# Shaping a nanobody against a bacterial SRPBCC protein

The target is a bacterial protein of the SRPBCC family. Its binding site combines a helical face with neighbouring loops and a short stretch of strand.

Target sequence: MATIIRQTTIDVTPAEAWAALEDFGAVHRRLAAGFVATCTLDAPEVRAITFVNGAAARERLVGVDHDARRLAYSVIESGLGFSHHNAAAQVVEQGERTVFVWTTDLLPDDLADAVAGLMDAGLAAIKATLEHQQPAQ

Starting nanobody: QVQLVESGGGLVQAGGSLRLSCAASGSISGFQFVGWYRQAPGKQRELVATIMGKSITNYADSVKGRFTISRDNAKNTVYLQMNSLKPEDTAVYYCRHQIFREGSIYVYWGQGTQVTVSS

Modelled complex:
């Protein structure tokens, strides 16, 4: 049983970070450029993605809470061999800072180190993408 | 700064084998996508094989079962073992490191090593 929590500060407003996160089909462009290479919607709630290393996954949207700025999804197909996967990304405000919090619950436990590394890389890319795409003004 | 040096290319007959090496120098902390790409004359550069972490690999369909990527973290070196080589494997092979570090993404390419497979 593994739960992984990672976070980073992002130098944009919570609204700007949320706008990118909630655009489910644009993850490769708006949220995690340089980490996600391609994204297409097989259905409004299912995105088929490739990562920049050539690996592929399909992710199902599980829930969106606009008031909490929280998006939950599950990897339903991948090369990693999950027997269980659920994840959530949430934009929170801590004082004057925007914090992007990413949580993944997964089985089997032996995937935890690999997924934690992927999440660390993803957060670096998310921070880079959002801070380079700040609105003018 | 990271510098990548490929070696191990050359001329080989079809059915033969070669082992490419990519030695990295400089600071390479952080999570990495590491891989081999190739470019044949008149074609676009294409992904051949990637490795992340200790042993999570991905291969282009055209090389599955014939090529194996591996790494030696103590030597900061990534290898591509190429078996059952075919003339269509002829290309310049490039090593690529993508490093994710504290809100930044760094991409490094080697200069390439020629692989020529004769029929």
């Amino acid at each position: 049983m593994a739960t992984i929590i990672r976070q980073t500060t992002i130098d944009v407003t919570p609204a700007e970070a949320w706008a990118a996160l909630e655009d489910f089909g644009a993850v490769h462009r708006r949220l995690a450029a340089g980490f996600v290479a391609t994204c297409t919607l097989d259905a409004p709630e299912v995105r088929a993605i490739t990562f920049v290393n050539g690996a592929a996954a399909r992710e199902r949207l599980v829930g969106v809470d606009h008031d909490a700025r929280r998006l939950a999804y599950s990897v339903i197909e991948s090369g990693l061999g999950f027997s269980h996967h659920n994840a959530a990304a949430q934009v929170v405000e801590q004082g004057e800072r925007t914090v992007f919090v990413w949580t993944t619950d997964l089985l089997p436990d032996d995937l935890a180190d690999a997924v934690a590394g992927l999440m660390d890389a993803g957060l670096a890319a998310i921070k880079a993408t959002l801070e380079h795409q700040q609105p003018a003004q | 700064q990271v510098q990548l040096v490929e070696s191990g290319g050359g001329l080989v007959q079809a059915g033969g084998s070669l082992r490419l090496s990519c030695a990295a120098s400089g600071s390479i902390s952080g999570f990495q996508f590491v891989g081999w790409y190739r470019q044949a004359p008149g074609k676009q550069r294409e992904l051949v094989a990637t490795i992340m972490g200790k042993s999570i690999t991905n291969y282009a369909d055209s090389v599955k079962g014939r090529f194996t990527i591996s790494r030696d973290n103590a030597k900061n070196t990534v290898y591509l073992q190429m078996n059952s080589l075919k003339p269509e494997d002829t290309a310049v092979y490039y090593c690529r490191h993508q490093i994710f570090r504290e809100g930044s993404i760094y991409v490094y390419w080697g200069q390439g090593t020629q692989v020529t497979v004769s029929s």

All structures and binding outcomes here come from prediction, and none is measured. Residues are numbered sequentially along each chain, not by an antibody scheme. Each round changes the template, meaning the best binder so far, in its binding loops CDR1, CDR2 or CDR3.

## CDR1 and CDR3 along the helix and loops

Problem: Round 1 changes the binder's phenylalanine 31 to valine. This CDR1 ring rests on Gly117 and Ala121 of the target helix. How does a smaller side chain fare?

Solution: Computed binding goes up sharply, and Val31 enters the template. It touches the same two residues, while binder Met52 gains target Ala114 and binder Ile56 loses target Leu80. A compact group probably lets the nanobody settle more comfortably against this flat stretch of helix.

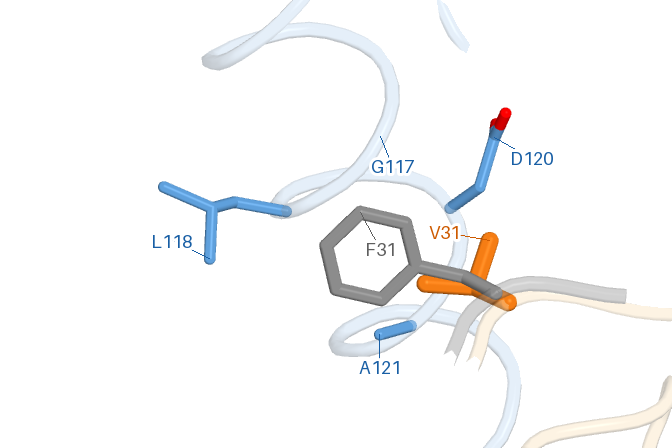
Phenylalanine 31 (gray) to valine (orange), with target Gly117 and Ala121 (blue). The close-ups each come from a single predicted structure, whose polar contacts are dashed; the text goes by what most predictions agree on, which may be fewer bonds.

Problem: Round 2 changes glutamate 102 to isoleucine in CDR3, where the glutamate lies against target Lys127. What follows from making it nonpolar?

Solution: The variant scores below the template. Ile102 still touches Lys127, so the likely loss is the attraction between opposite charges.

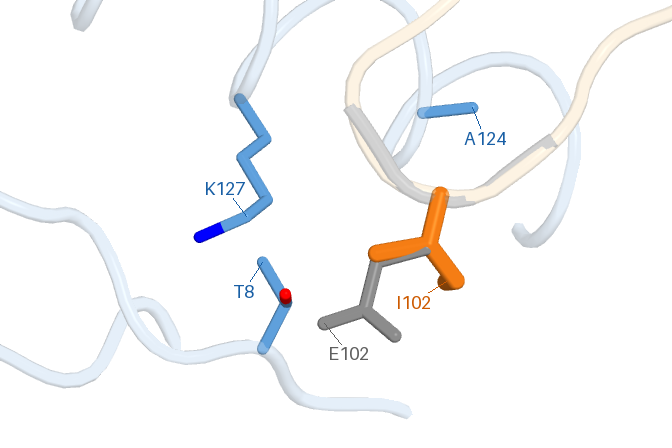
Glutamate 102 to isoleucine, with target Ala124 and Lys127.

Problem: Round 3 changes phenylalanine 33 to isoleucine and glutamate 102 to aspartate. Phe33, in CDR1, nestles among target Phe35, Val52, Asn53 and Leu118, while Glu102 meets target Lys127. What does shortening both do?

Solution: Computed binding goes down steeply. Ile33 keeps only Asn53, Asp102 has no stable partner, and contacts shift elsewhere. Losing a ring that bridges loops and helix is a plausible cause, though the two effects cannot be separated.

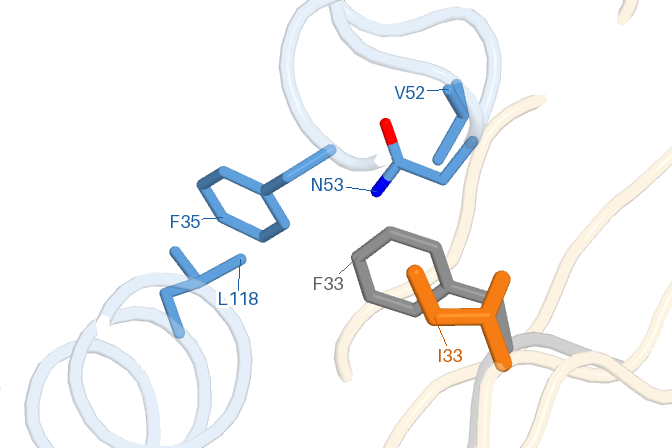
Phenylalanine 33 to isoleucine, with target Phe35, Val52, Asn53 and Leu118.

Problem: Round 4 changes valine 31 to phenylalanine and glutamine 98 to glutamate. Val31 touches target Gly117 and Ala121, and Gln98 in CDR3 hydrogen-bonds to the backbone of target Gly34. How does this pair compare?

Solution: It scores far below the template, with no reliable placement on the target. The ring is already disfavored at 31. Glutamate, lacking glutamine's hydrogen-bond donor, may add a penalty, but its share is unknown.

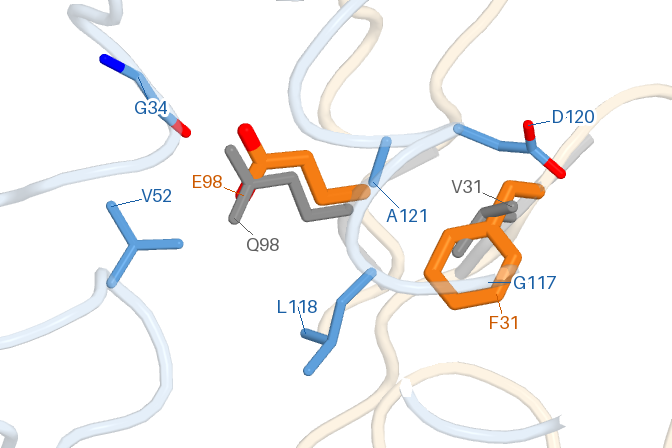
Valine 31 to phenylalanine and glutamine 98 to glutamate, with target Gly34, Gly117 and Ala121.

Problem: Round 5 changes glycine 103 to leucine. This CDR3 glycine only grazes target Ala124, Lys127 and Ala128. What does adding a side chain do?

Solution: Computed binding goes down a long way. Leu103 reaches Lys127, but the binder's framework Leu47 loses target Asn53 and its Met52 loses target Ala114. The bulk may displace the nanobody, or the loop may need glycine's flexibility.

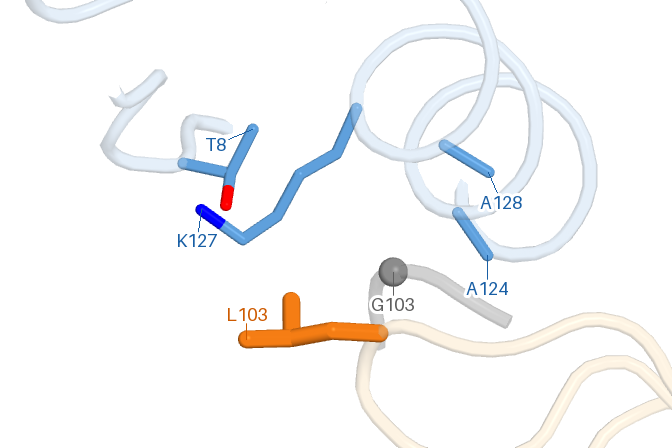
Glycine 103 to leucine, with target Ala124, Lys127 and Ala128.

## Around target Asn53, and across to CDR3

Problem: Round 6 changes threonine 50 to tyrosine in CDR2. Thr50 sits against target Asn53 and hydrogen-bonds to its backbone. How does another hydroxyl-bearing residue compare?

Solution: This design scores far below the template, and its position on the target becomes uncertain. Tyrosine holds its hydroxyl much farther out, on a ring that probably cannot fit here.

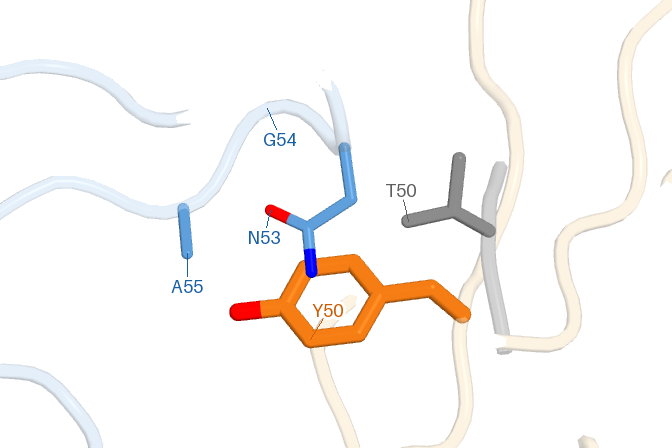
Threonine 50 to tyrosine, with target Asn53, Gly54 and Ala55.

Problem: Round 7 changes phenylalanine 33 to glutamine and glycine 103 to leucine. The ring contacts target Phe35, Val52, Asn53 and Leu118, while the glycine skims the helix. What is their joint effect?

Solution: Computed binding goes down heavily, and no dependable complex emerges. Leu103 is costly alone, so the part played by a polar amide among greasy neighbours remains unclear.

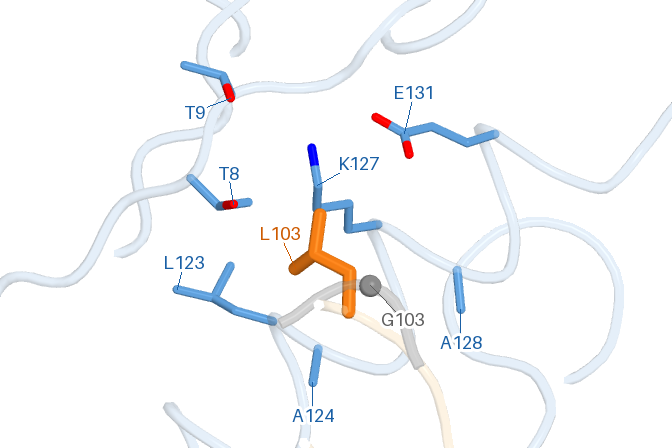
Glycine 103 to leucine, laid onto the earlier design's pose, with target Ala124, Lys127 and Ala128.

Problem: Round 8 changes threonine 50 to proline, again at the hydrogen bond to target Asn53. What happens with a residue near threonine's size?

Solution: The result scores far below the template and has no trustworthy docking arrangement. Proline lacks the hydroxyl and restricts the backbone, suggesting that small size alone is not enough.

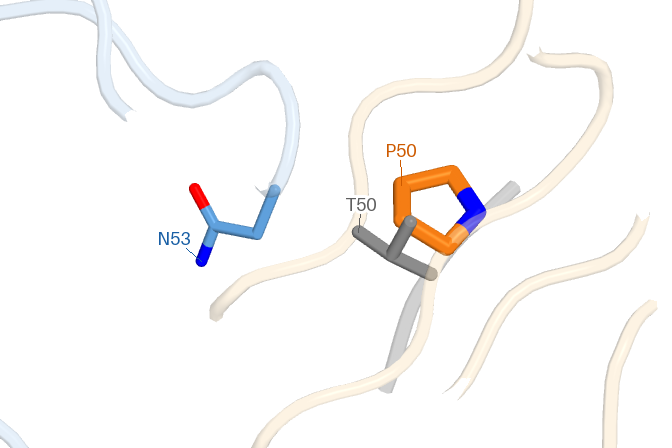
Threonine 50 to proline, with target Asn53.

Problem: Round 9 changes glutamate 102 to histidine. How does a polar ring do where the acid meets target Lys127?

Solution: Computed binding goes down. His102 leaves the lysine and merely brushes target Ala124. As with isoleucine, the missing negative charge is a likely explanation.

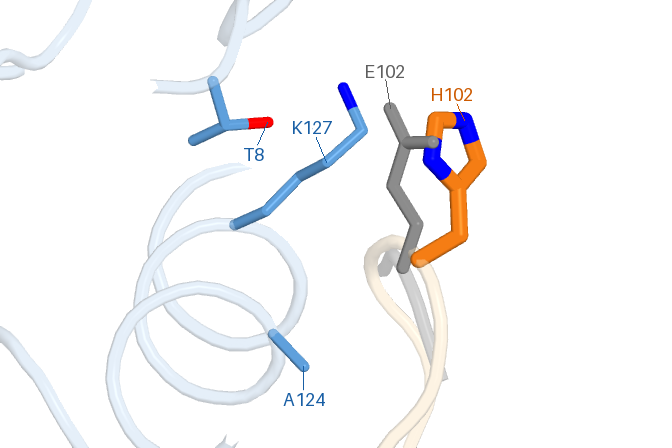
Glutamate 102 to histidine, with target Ala124 and Lys127.

Problem: Round 10 changes phenylalanine 33 to glutamine and phenylalanine 100 to tyrosine. Both rings touch target Phe35, with Phe33 also meeting target Val52, Asn53 and Leu118, and Phe100 in CDR3 meeting target Ala121. What does added polarity bring?

Solution: The pair scores far below the template. Tyr100 adds a hydrogen bond to the backbone of target Gly34 and contacts with Ala124 and Ala125. However, Gln33 retains only Asn53, and binder Asn58 loses its bond to target Gly54. Lost nonpolar packing may outweigh the gains, although neither change is tested alone.

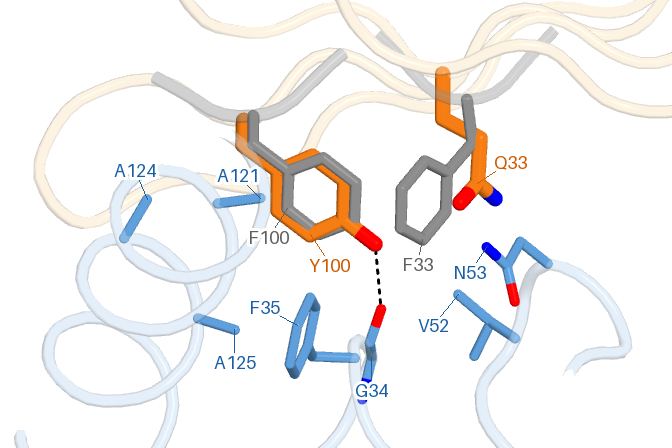
Phenylalanine 100 to tyrosine and phenylalanine 33 to glutamine, with target Gly34, Phe35, Asn53 and Ala121.

## The CDR2 and CDR3 flanks

Problem: Round 11 changes isoleucine 56 to leucine and arginine 101 to isoleucine. Ile56 in CDR2 rests on target Ala114, while Arg101 in CDR3 hardly reaches target Ala124. Which way does the prediction move?

Solution: Computed binding goes up, and both changes join Val31 in the template. Leu56 now lies against target Leu118, binder Met52 gains target Gly117, and Ile101 stays at the margin. Leucine's different branching may fit the helix better, but the credit belongs to the pair.

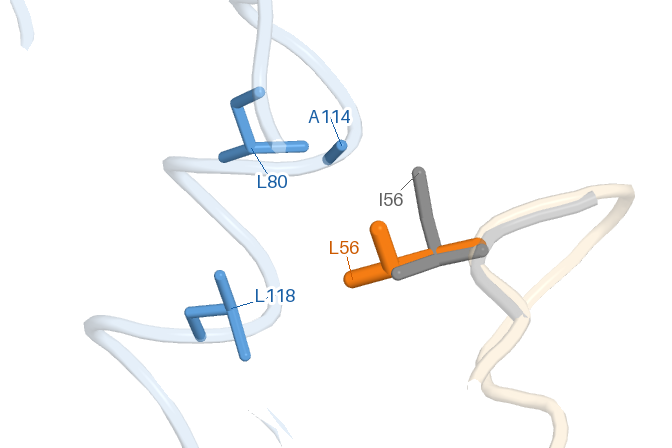
Isoleucine 56 to leucine, with target Leu80, Ala114 and Leu118.

Problem: Round 12 changes leucine 56 to valine and glycine 103 to alanine. Leu56 touches target Leu118, and Gly103 lightly meets target Ala124, Lys127 and Ala128. What comes of removing one carbon here and adding one there?

Solution: The design scores far below the new template. Val56 trades Leu118 for target Ala114, and Ala103 leans on Lys127. Shorter reach at 56, the loss of glycine at 103, or both could be responsible.

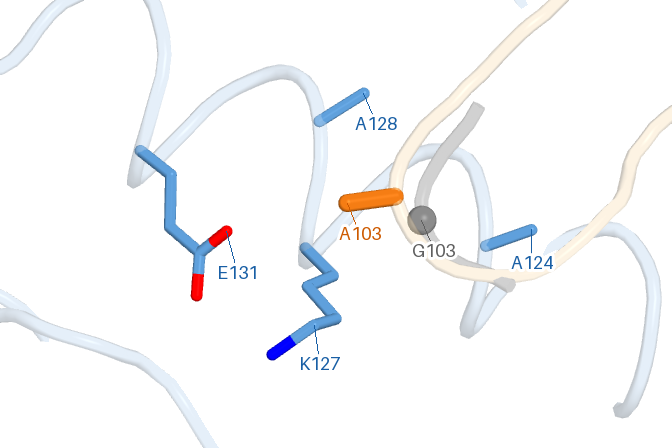
Glycine 103 to alanine, with target Ala124, Lys127 and Ala128.

Problem: Round 13 changes glycine 103 to tryptophan. How does a broad aromatic group fare where glycine skims target Ala124, Lys127 and Ala128?

Solution: Computed binding goes down sharply, leaving no convincing bound structure. Together with the leucine and alanine variants, this suggests a tight space or a loop shape that depends on glycine.

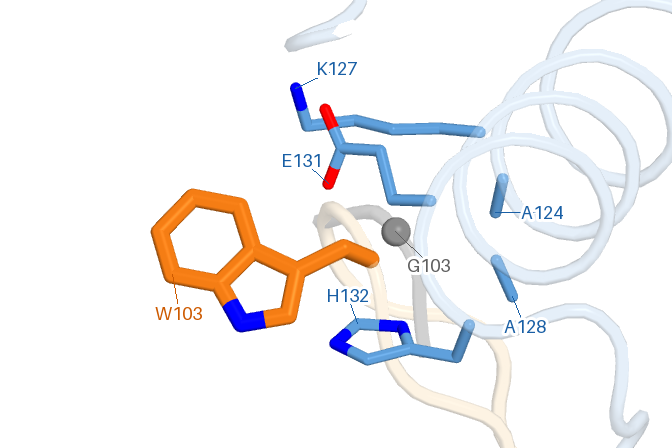
Glycine 103 to tryptophan, with target Ala124, Lys127, Ala128 and Glu131.

Problem: Round 14 changes asparagine 58 to glutamate in CDR2. Asn58 hydrogen-bonds to the backbone of target Asn53 and Gly54 and rests against the latter. What does a longer, charged side chain do?

Solution: Computed binding stays about level, and the template keeps Asn58. Glu58 gives up both hydrogen bonds but lies along target Gly54 and Ala55. That packing may compensate, or the bonds may contribute little.

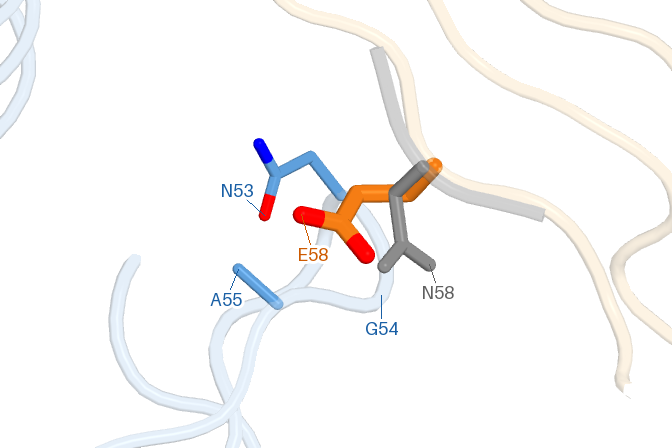
Asparagine 58 to glutamate, with target Asn53, Gly54 and Ala55.

## Between the target's loops and the middle of its helix

Problem: Round 15 changes phenylalanine 100 to leucine. The ring touches target Phe35 and Ala121. How does a nonaromatic hydrocarbon compare?

Solution: It scores far below the template, and the nanobody cannot be placed with confidence. Being nonpolar seems insufficient here, where the flat ring probably supplies the shape needed between loop and helix.

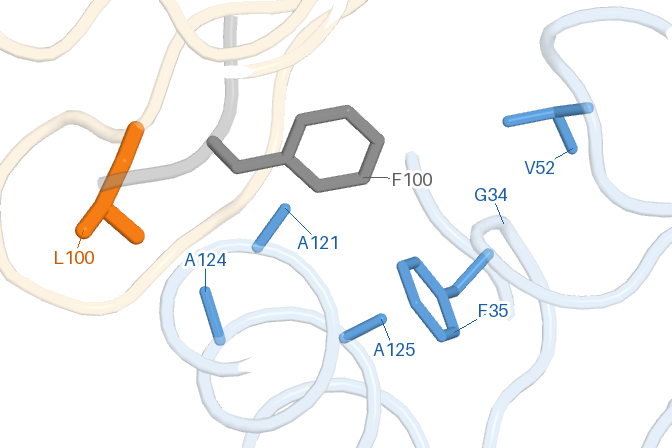
Phenylalanine 100 to leucine, with target Phe35 and Ala121.

Problem: Round 16 changes threonine 50 to leucine and leucine 56 to glycine. Thr50 bonds to the backbone of target Asn53, and Leu56 contacts target Leu118. What follows from redistributing bulk within CDR2?

Solution: Computed binding goes down greatly, with no well-defined complex. The pair removes both a hydroxyl and a nonpolar contact. Either might matter, though every replacement tried for Thr50 has fared similarly.

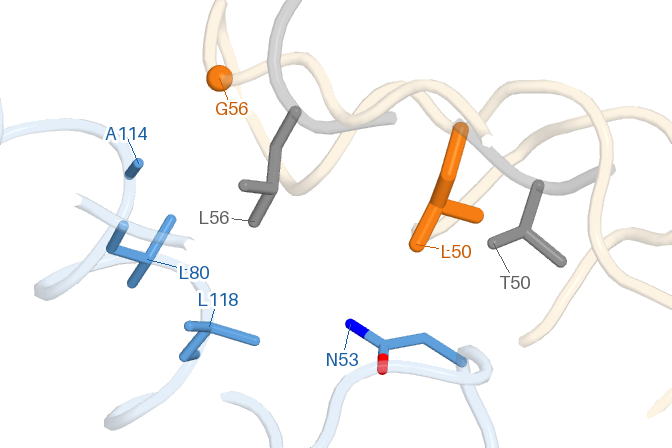
Threonine 50 to leucine and leucine 56 to glycine, with target Asn53, Ala114 and Leu118.

Problem: Round 17 changes phenylalanine 100 to tryptophan. What happens when the ring against target Phe35 and Ala121 grows?

Solution: The variant scores far below the template. Trp100 spreads over target Ala121, Ala124 and Ala125 but leaves Phe35. Binder Phe33 loses target Phe35 and Leu118, while binder Met52 shifts onto target Phe35 and Ala121. The larger ring appears to disrupt the aromatic cluster despite making new contacts.

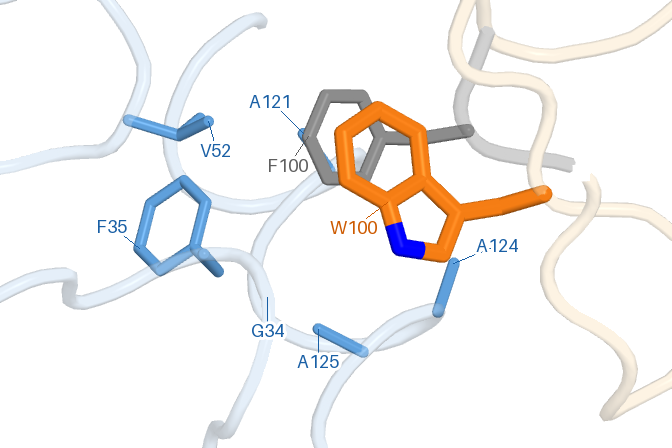
Phenylalanine 100 to tryptophan, with target Phe35, Ala121, Ala124 and Ala125.

Problem: Round 18 changes valine 31 to threonine. In this template, Val31 sits on target Ala121. What is the effect of swapping a methyl for a hydroxyl?

Solution: Computed binding goes down by a wide margin. Thr31 still touches Ala121, so the contacts do not explain the drop. One possibility is the cost of burying a hydroxyl without a partner.

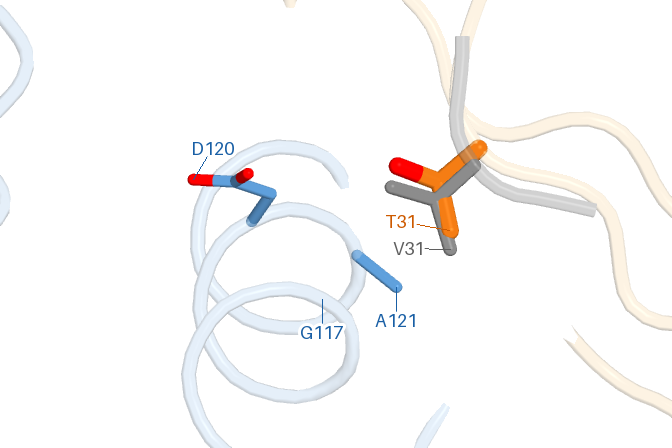
Valine 31 to threonine, with target Gly117, Asp120 and Ala121.

## The interface as a whole

The best design carries valine 31, leucine 56 and isoleucine 101. It scores far above the starting nanobody, and its interface is predicted with confidence.

Final nanobody: QVQLVESGGGLVQAGGSLRLSCAASGSISGVQFVGWYRQAPGKQRELVATIMGKSLTNYADSVKGRFTISRDNAKNTVYLQMNSLKPEDTAVYYCRHQIFIEGSIYVYWGQGTQVTVSS

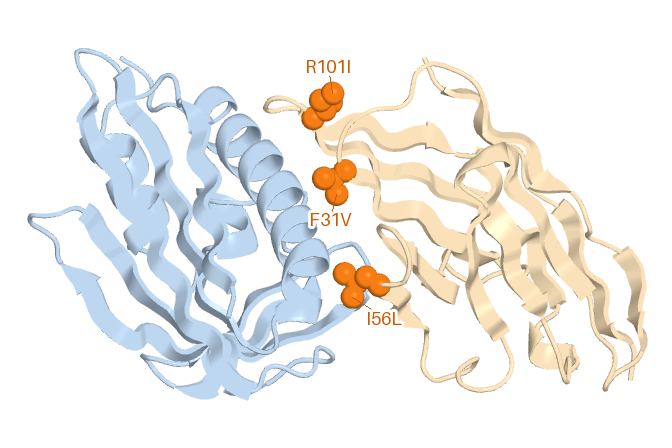
The final complex, with the target pale blue, the binder pale orange and side chains that differ from the start as orange spheres.

The predictions favor a binder with phenylalanines at 33 and 100, both meeting target Phe35 and reaching to the helix. Position 100 accepts neither leucine nor tryptophan, while the evidence for 33 comes only from paired changes. Along the helix, they favor small, nonpolar Val31 over a ring or a hydroxyl, and Leu56 on target Leu118 in company with Ile101. Binder Leu47, Met52 and Ile105 add packing but are untested.

Among the binder's polar residues, the predictions favor Thr50 bonded to the backbone of target Asn53, and negatively charged Glu102 beside target Lys127. Gln98 bonds to target Gly34, though it is never changed alone, and position 58 accepts asparagine or glutamate. The changes to avoid are replacing Thr50, giving Gly103 a side chain, and disturbing the central rings, even when doing so adds contacts elsewhere.